Mutating a minibinder against a DUF2442 protein

The target is a DUF2442 domain-containing protein from Campylobacterales.

Target sequence: MMLSIIKAEYLDSYKLSIEFSDGRSGIVDLESMVKSFKPFHSLQNKNLFSKFEVDYTIRWSDELDIAPEYLYFKAFENDQNLKPLFDEWGYVA

Starting minibinder: QILLYLLKHRKSLASILFIIYFTSKANPEGEAGKLAKEMYEKVKDLDLSNPEDREKFRKIMEEYQ

Predicted complex (target, then binder):
Amino acid sequence: MMLSIIKAEYLDSYKLSIEFSDGRSGIVDLESMVKSFKPFHSLQNKNLFSKFEVDYTIRWSDELDIAPEYLYFKAFENDQNLKPLFDEWGYVA
Amino acid sequence: QILLYLLKHRKSLASILFIIYFTSKANPEGEAGKLAKEMYEKVKDLDLSNPEDREKFRKIMEEYQ
């Protein structure tokens, strides 16, 4: 089953509160992404970062969205029970 | 191949490029990481603000369909 975003709320800084299609919710910090990856540098502007739409994922424009799997990883990367999943995705060594 | 599955339903080129970039760095010796490195080498110098580079990016991604 494909992972998707049900609901998202801007908190502060580069943090979002996200409810995922599997029923889990978590807080995601996207600071490293917006600062280190050039195509996302415009999102360092918090007025832009905070004004997104939610469909199956979080979308700032037709040219700027983000994979639900990455958001899930950032929300739950310290959950030991999810390590096999993140291994499968190739997100951890 | 899990990487190709993860890329299948992405709407923006920026998100596709980010997945390729992140996967290539996260575990570069894994199966997904090796494929992501190959893909990243083909696309890393493209400027997604440039319409011609966006089209080139799309054509490269079609090779992995």
């Amino acid at each position: 089953m494909m992972l998707s975003i049900i609901k998202a709320e801007y908190l502060d800084s580069y943090k979002l509160s996200i409810e995922f299609s599997d029923g889990r919710s978590g807080i995601v910090d996207l600071e490293s992404m917006v600062k280190s990856f050039k195509p996302f540098h415009s999102l360092q502007n918090k007025n832009l970062f905070s004004k997104f739409e939610v469909d199956y994922t979080i979308r700032w424009s037709d040219e700027l969205d983000i994979a639900p799997e990455y958001l899930y990883f950032k929300a739950f990367e310290n959950d030991q029970n999810l390590k096999p999943l993140f291994d499968e995705w190739g997100y951890v060594a | 191949q899990i990487l190709l599955y993860l890329l299948k339903h992405r709407k923006s080129l920026a998100s596709i490029l980010f997945i390729i970039y992140f996967t290539s760095k996260a575990n570069p010796e894994g199966e997904a990481g090796k494929l992501a490195k190959e893909m990243y080498e083909k696309v890393k110098d493209l400027d997604l603000s440039n319409p011609e580079d966006r089209e080139k990016f799309r054509k490269i991604m079609e090779e992995y369909q």

Every structure and binding outcome here comes from computational prediction rather than measurement.

Q: Good or bad for predicted binding: changing the binder's serine 12 to threonine, alanine 14 to valine and leucine 17 to methionine?

A: Good, and this mutant becomes the incumbent, the design to beat and build on. In the loop before helix 2, Thr12 keeps a hydrogen bond to target Asp65 but loses the one to its backbone. On helix 2, Val14 reaches beyond target Phe40 to Pro39 and Leu64, while Met17 stays against target Phe37. Broader hydrophobic packing may explain the gain, though no mutation is isolated.

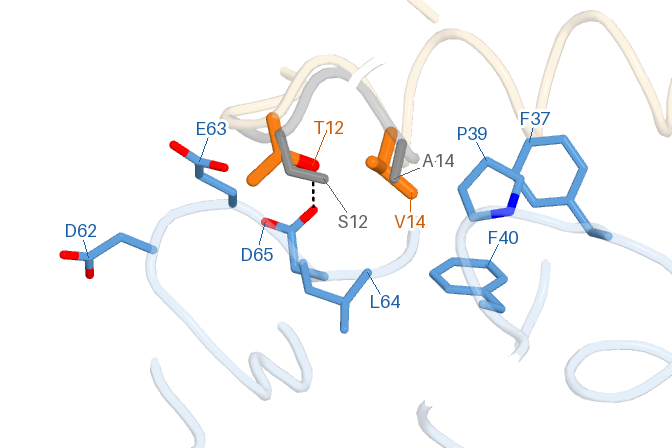
Serine 12 to threonine and alanine 14 to valine, with old side chains gray, new ones orange, and target residues including Phe40, Leu64 and Asp65 blue. These views use one predicted model apiece and draw its polar contacts as dashes; a bond that most other predictions lack is treated as absent in the text.

Q: Should I expect tyrosine 5 to leucine, valine 14 to methionine and tyrosine 21 to isoleucine to boost binding?

A: No, expect a steep decline, with no reliable complex predicted. Tyr5 on helix 1 only grazes target Met2, so likelier causes are crowding at Val14's hydrophobic site or losing Tyr21's aromatic contact with target Phe37.

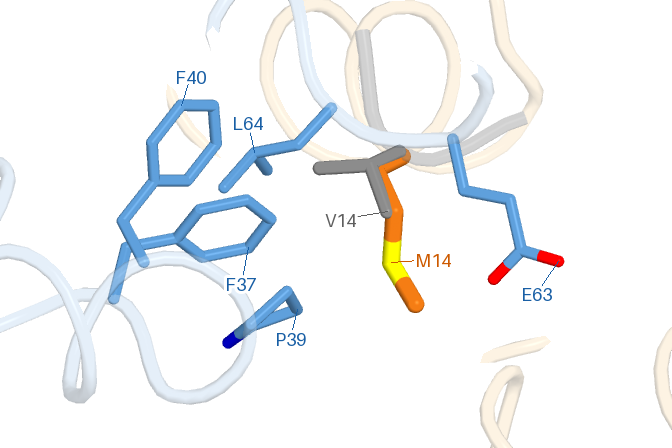
Valine 14 to methionine, beside target Pro39, Phe40 and Leu64.

Q: Rate serine 15 to histidine, isoleucine 19 to methionine and asparagine 27 to alanine: helps, hurts, or neutral?

A: Hurts badly in the prediction, leaving the binder's placement uncertain. In the incumbent, Ser15 hydrogen-bonds to target Asp65, Ile19 rests on target Ala67, and Asn27 bonds to the backbone of target Val92. Histidine may be too bulky, and alanine's side chain cannot hydrogen-bond.

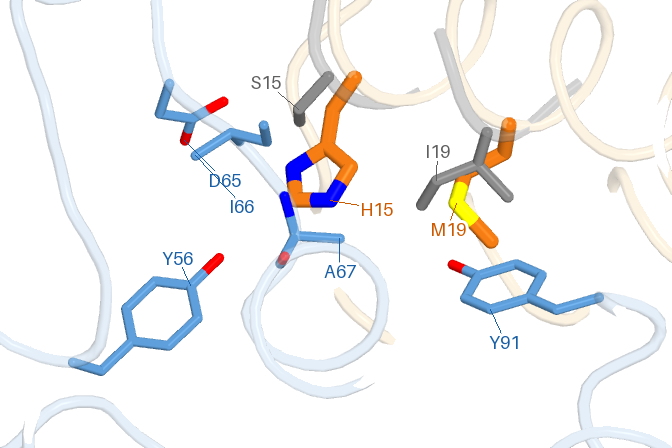
Serine 15 to histidine and isoleucine 19 to methionine, near target Asp65 and Ala67.

Q: Consider threonine 23 to serine. Does it raise, lower, or preserve predicted binding?

A: Lowers it sharply. Thr23 on helix 2 brushes target Gly90 and Tyr91, whereas serine brushes Trp89 and Gly90. Threonine's methyl group may support local packing, but such faint contacts don't explain so large a drop.

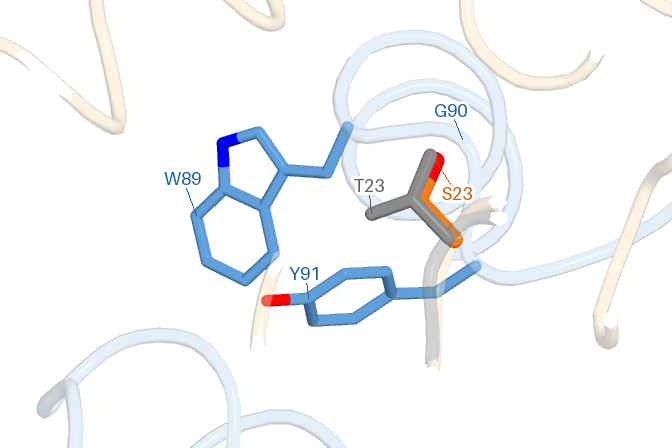
Threonine 23 to serine, beside target Trp89, Gly90 and Tyr91.

Q: True or false: with lysine 11 to glycine, serine 15 to alanine and phenylalanine 22 to arginine, predicted binding is weaker than the incumbent's.

A: True, far weaker, and no convincing complex emerges. The mutations remove Lys11's side chain from target Tyr56 and Ser15's hydroxyl from target Asp65. They also put a charge where Phe22 nestles among target Tyr70, Phe73 and Tyr91, which is probably costly to bury.

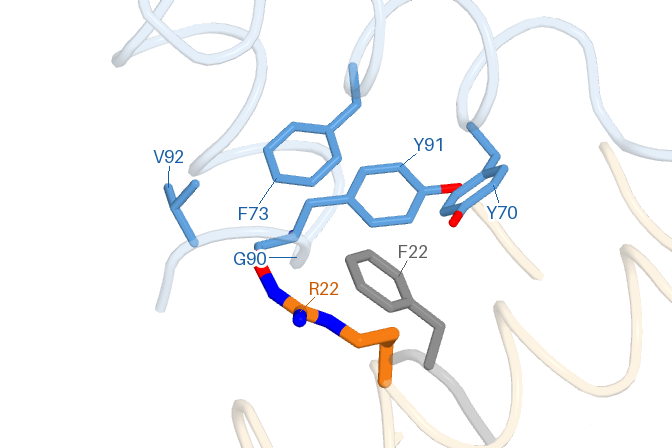
Phenylalanine 22 to arginine, among target Tyr70, Phe73 and Tyr91.

Q: Good or bad for modelled binding: tyrosine 5 to tryptophan, histidine 9 to tyrosine and phenylalanine 18 to leucine?

A: Very bad, with no trustworthy structure to inspect. Phe18 on helix 2 fills a pocket of target Met33, Phe37, Phe40, Ile66 and Tyr70, where leucine may fit less well than a flat ring. The larger side chains at binder positions 5 and 9, by target Met2, could also contribute.

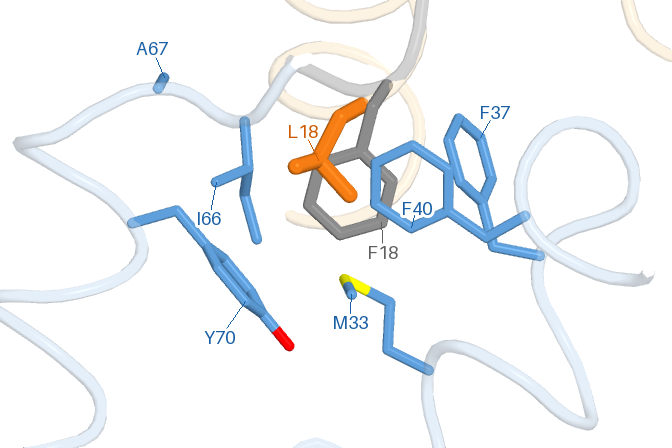
Phenylalanine 18 to leucine, among target Met33, Phe37, Phe40 and Tyr70.

Q: Should I expect threonine 12 to serine, methionine 17 to leucine and tyrosine 21 to aspartate to boost binding?

A: No, expect a decline. Ser12 keeps the hydrogen bond to target Asp65 without threonine's packing, and Val14 loses target Leu64. Leu17 still meets target Phe37, but Asp21 hardly reaches it, and a short acid seems a poor partner for that ring.

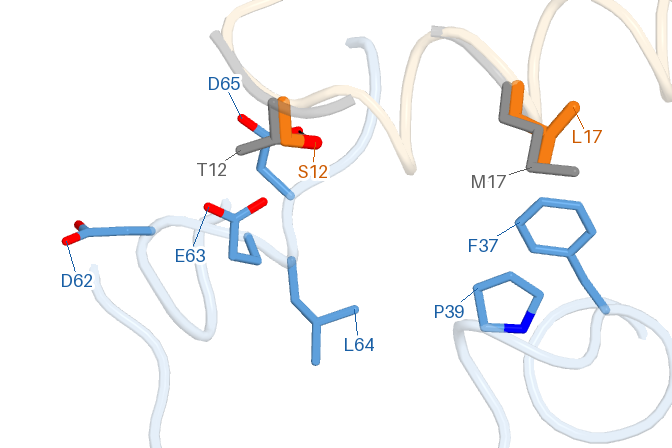
Threonine 12 to serine and methionine 17 to leucine, with target Phe37, Glu63 and Asp65.

Q: Rate threonine 12 to alanine: helps, hurts, or neutral?

A: Hurts predicted binding. Ala12 still touches target Glu63 but gives up both packing and hydrogen bonding with Asp65, suggesting that this loop position benefits from a hydroxyl facing the acid.

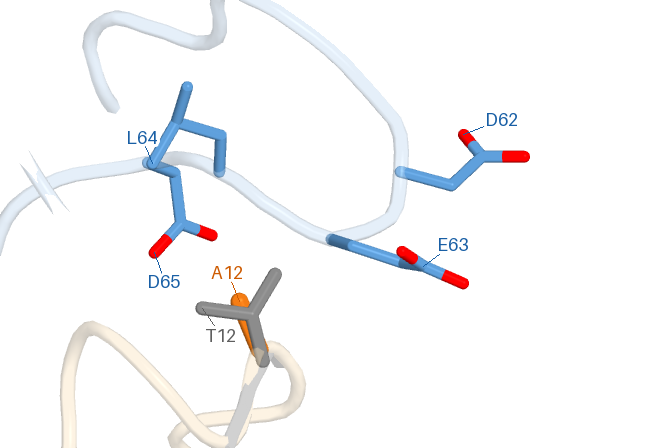
Threonine 12 to alanine, beside target Glu63 and Asp65.

Q: Consider phenylalanine 18 to histidine. Does it raise, lower, or preserve computed binding?

A: Raises it, giving a new incumbent. His18 meets the same target residues as phenylalanine: Met33, Phe37, Phe40, Ile66 and Tyr70. The pocket apparently accepts a smaller, more polar ring, though the contacts don't reveal why it does better.

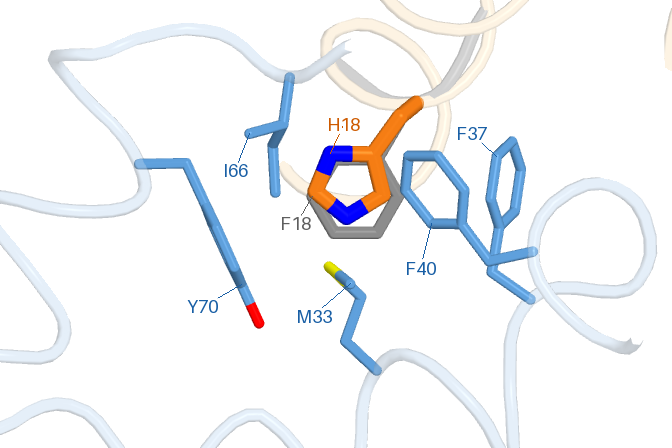
Phenylalanine 18 to histidine, among target Met33, Phe37, Phe40, Ile66 and Tyr70.

Q: True or false: with isoleucine 20 to leucine, threonine 23 to valine and alanine 32 to asparagine, predicted binding is weaker than the incumbent's.

A: False; it is predicted to be tighter, and all three mutations carry forward. Val23 settles against target Gly90 and Tyr91, which threonine only skims. Asn32 on helix 3 meets target Gly90 and adds a hydrogen bond to the backbone of target Glu88. Either could help, while position 20 still has no lasting contact. Elsewhere, binder Ala26 gains a backbone hydrogen bond with target Ala93, Asn27 shifts its packing to target Gly90, and Ile2 leaves target Trp89.

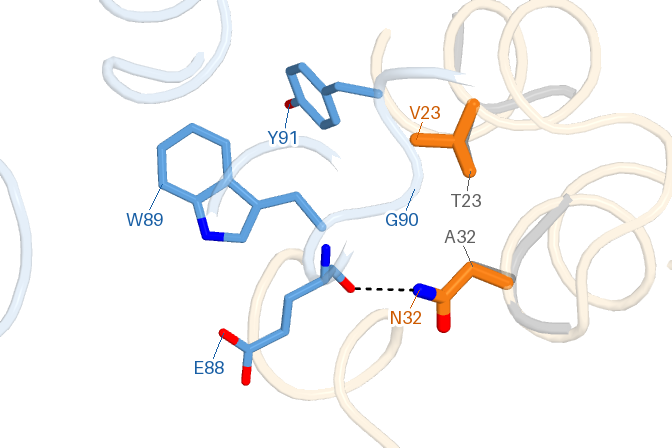
Threonine 23 to valine and alanine 32 to asparagine, near target Glu88, Gly90 and Tyr91.

Q: Good or bad for predicted binding: lysine 11 to tryptophan?

A: Very bad. Trp11 keeps target Tyr56 and adds Ala67, Pro68 and Glu69, but forfeits lysine's salt bridge to target Asp55. Binder Asn27 also loses its hydrogen bond to target Val92. The extra packing apparently cannot replace these polar links.

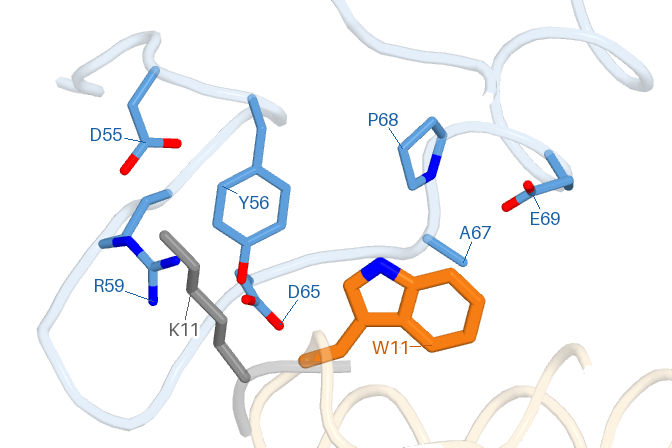
Lysine 11 to tryptophan, with target Asp55, Tyr56 and Pro68.

Q: Should I expect threonine 12 to aspartate to boost binding?

A: No, expect a large decline. Asp12 gains a hydrogen bond to target Tyr56 and a salt bridge to target Arg59, but now faces target Asp65 with a like charge instead of a hydrogen bond. Repulsion may unsettle the loop, since binder Lys11 loses target Asp55 and Tyr56, and Val14 loses target Pro39.

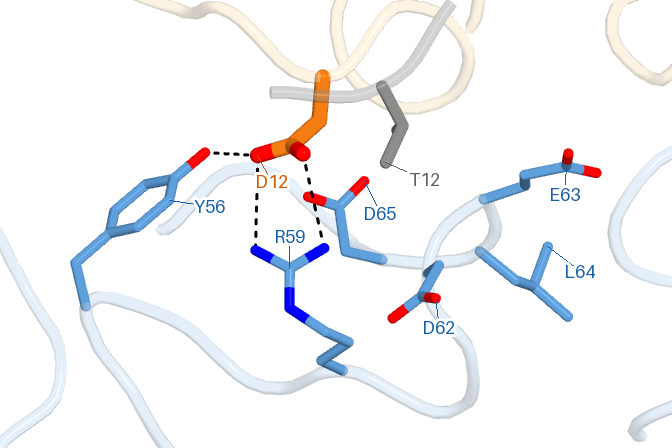
Threonine 12 to aspartate, near target Tyr56, Arg59 and Asp65.

Q: Rate arginine 10 to glutamine, serine 15 to alanine and methionine 17 to arginine: helps, hurts, or neutral?

A: Hurts modelled binding. All three positions keep their packing, including Arg17 on target Phe37. However, Gln10 lacks the salt bridge to target Glu69, Ala15 lacks the hydrogen bond to target Asp65, and Lys11 lets go of target Asp55. Losing partners for these acids plausibly explains the decline.

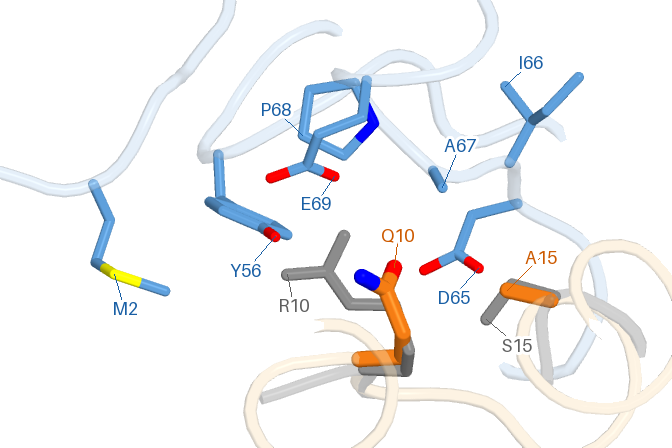
Arginine 10 to glutamine and serine 15 to alanine, with target Asp65, Ala67 and Glu69.

Q: Consider asparagine 32 to isoleucine. Does it raise, lower, or preserve predicted binding?

A: Lowers it. Ile32 still lies against target Gly90 but has no amide to bond with the backbone of target Glu88, which suggests that this bond matters. Binder Lys11's salt bridge to target Asp55 also disappears.

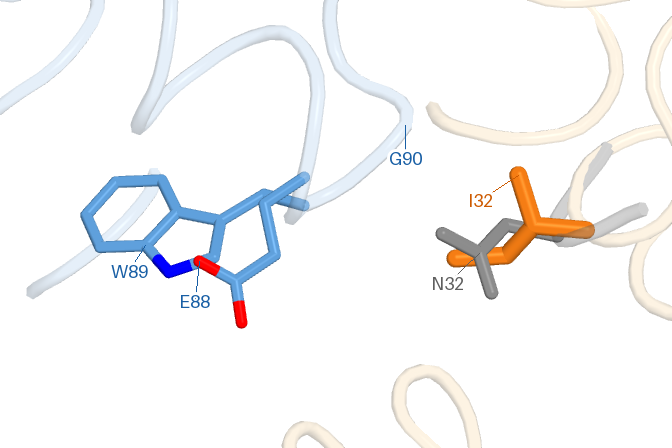
Asparagine 32 to isoleucine, beside target Glu88, Trp89 and Gly90.

Q: True or false: with asparagine 27 to glutamine, predicted binding is weaker than the incumbent's.

A: False; the predictions are roughly equal, so the incumbent stays. In the loop after helix 2, the longer Gln27 keeps the bond to target Val92's backbone and adds hydrogen bonding to target Asp87. Its greater flexibility may offset that addition.

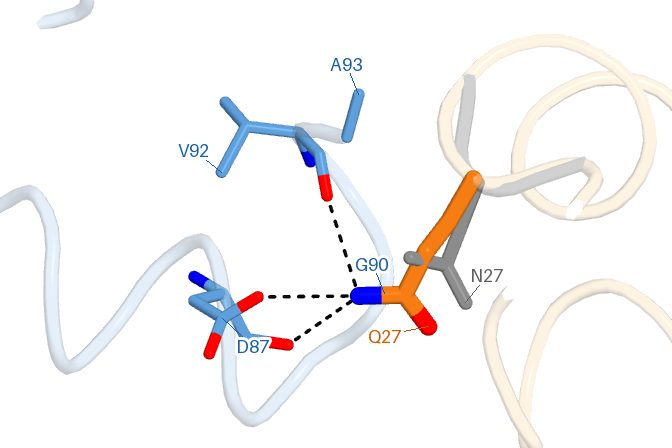
Asparagine 27 to glutamine, near target Asp87, Gly90 and Val92.

Q: Good or bad for computed binding: arginine 10 to phenylalanine, valine 14 to glutamate and serine 15 to leucine?

A: Very bad, and the binder cannot be placed reliably. Phe10 cannot form a salt bridge with target Glu69, Glu14 brings charge toward the target's hydrophobic Pro39, Phe40 and Leu64, and Leu15 offers target Asp65 no hydroxyl. Any of these could be responsible.

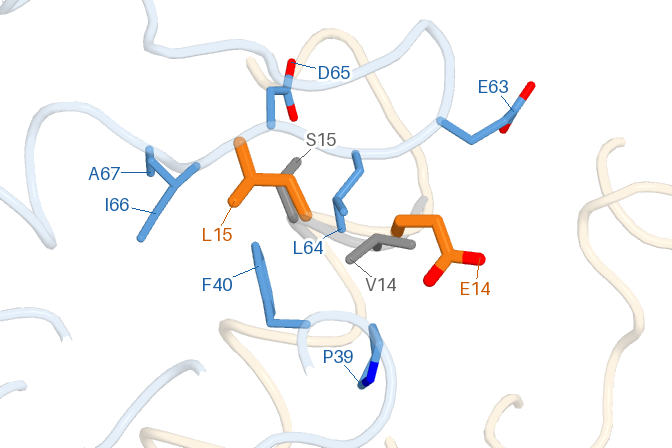
Valine 14 to glutamate and serine 15 to leucine, with target Phe40, Leu64 and Asp65.

The best design overall carries Thr12, Val14, Met17, His18, Leu20, Val23 and Asn32. It is predicted to bind far better than the starting minibinder, with a confidently modelled interface.

Final sequence: QILLYLLKHRKTLVSIMHILYFVSKANPEGENGKLAKEMYEKVKDLDLSNPEDREKFRKIMEEYQ

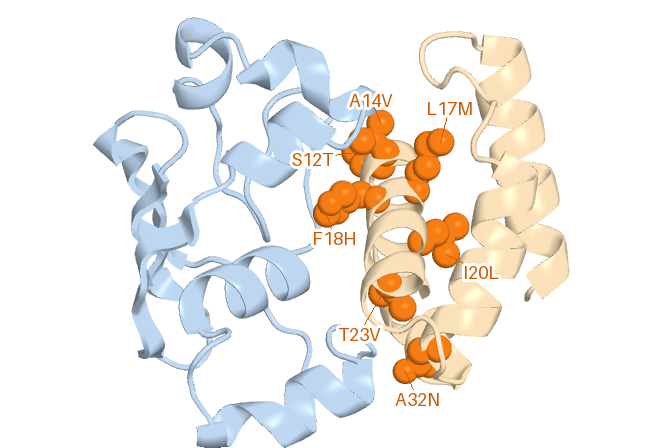
The final complex, with the target pale blue, the binder pale orange and side chains that differ from the start as orange spheres.

The predictions favor a polar binder loop facing the target's acids. Arg10 and Lys11 supply positive charge for target Glu69 and Asp55, while Thr12 and nearby Ser15 offer small hydroxyl side chains to target Asp65.

Along helix 2, they favor mostly hydrophobic and aromatic side chains: compact valines at 14 and 23, Met17 and Tyr21 against target Phe37, histidine over phenylalanine at 18, and Phe22 among the target's rings. Beyond that helix, amides at 27 and 32 engage the target's backbone. Several of these preferences, including those at 10, 14, 15, 17, 21 and 22, rest on combined mutations and are less certain.

The single mutations give the clearest guide to what the predictions disfavor in the binder: tryptophan at 11, aspartate at 12 and serine at 23 most strongly, followed by alanine at 12 and isoleucine at 32.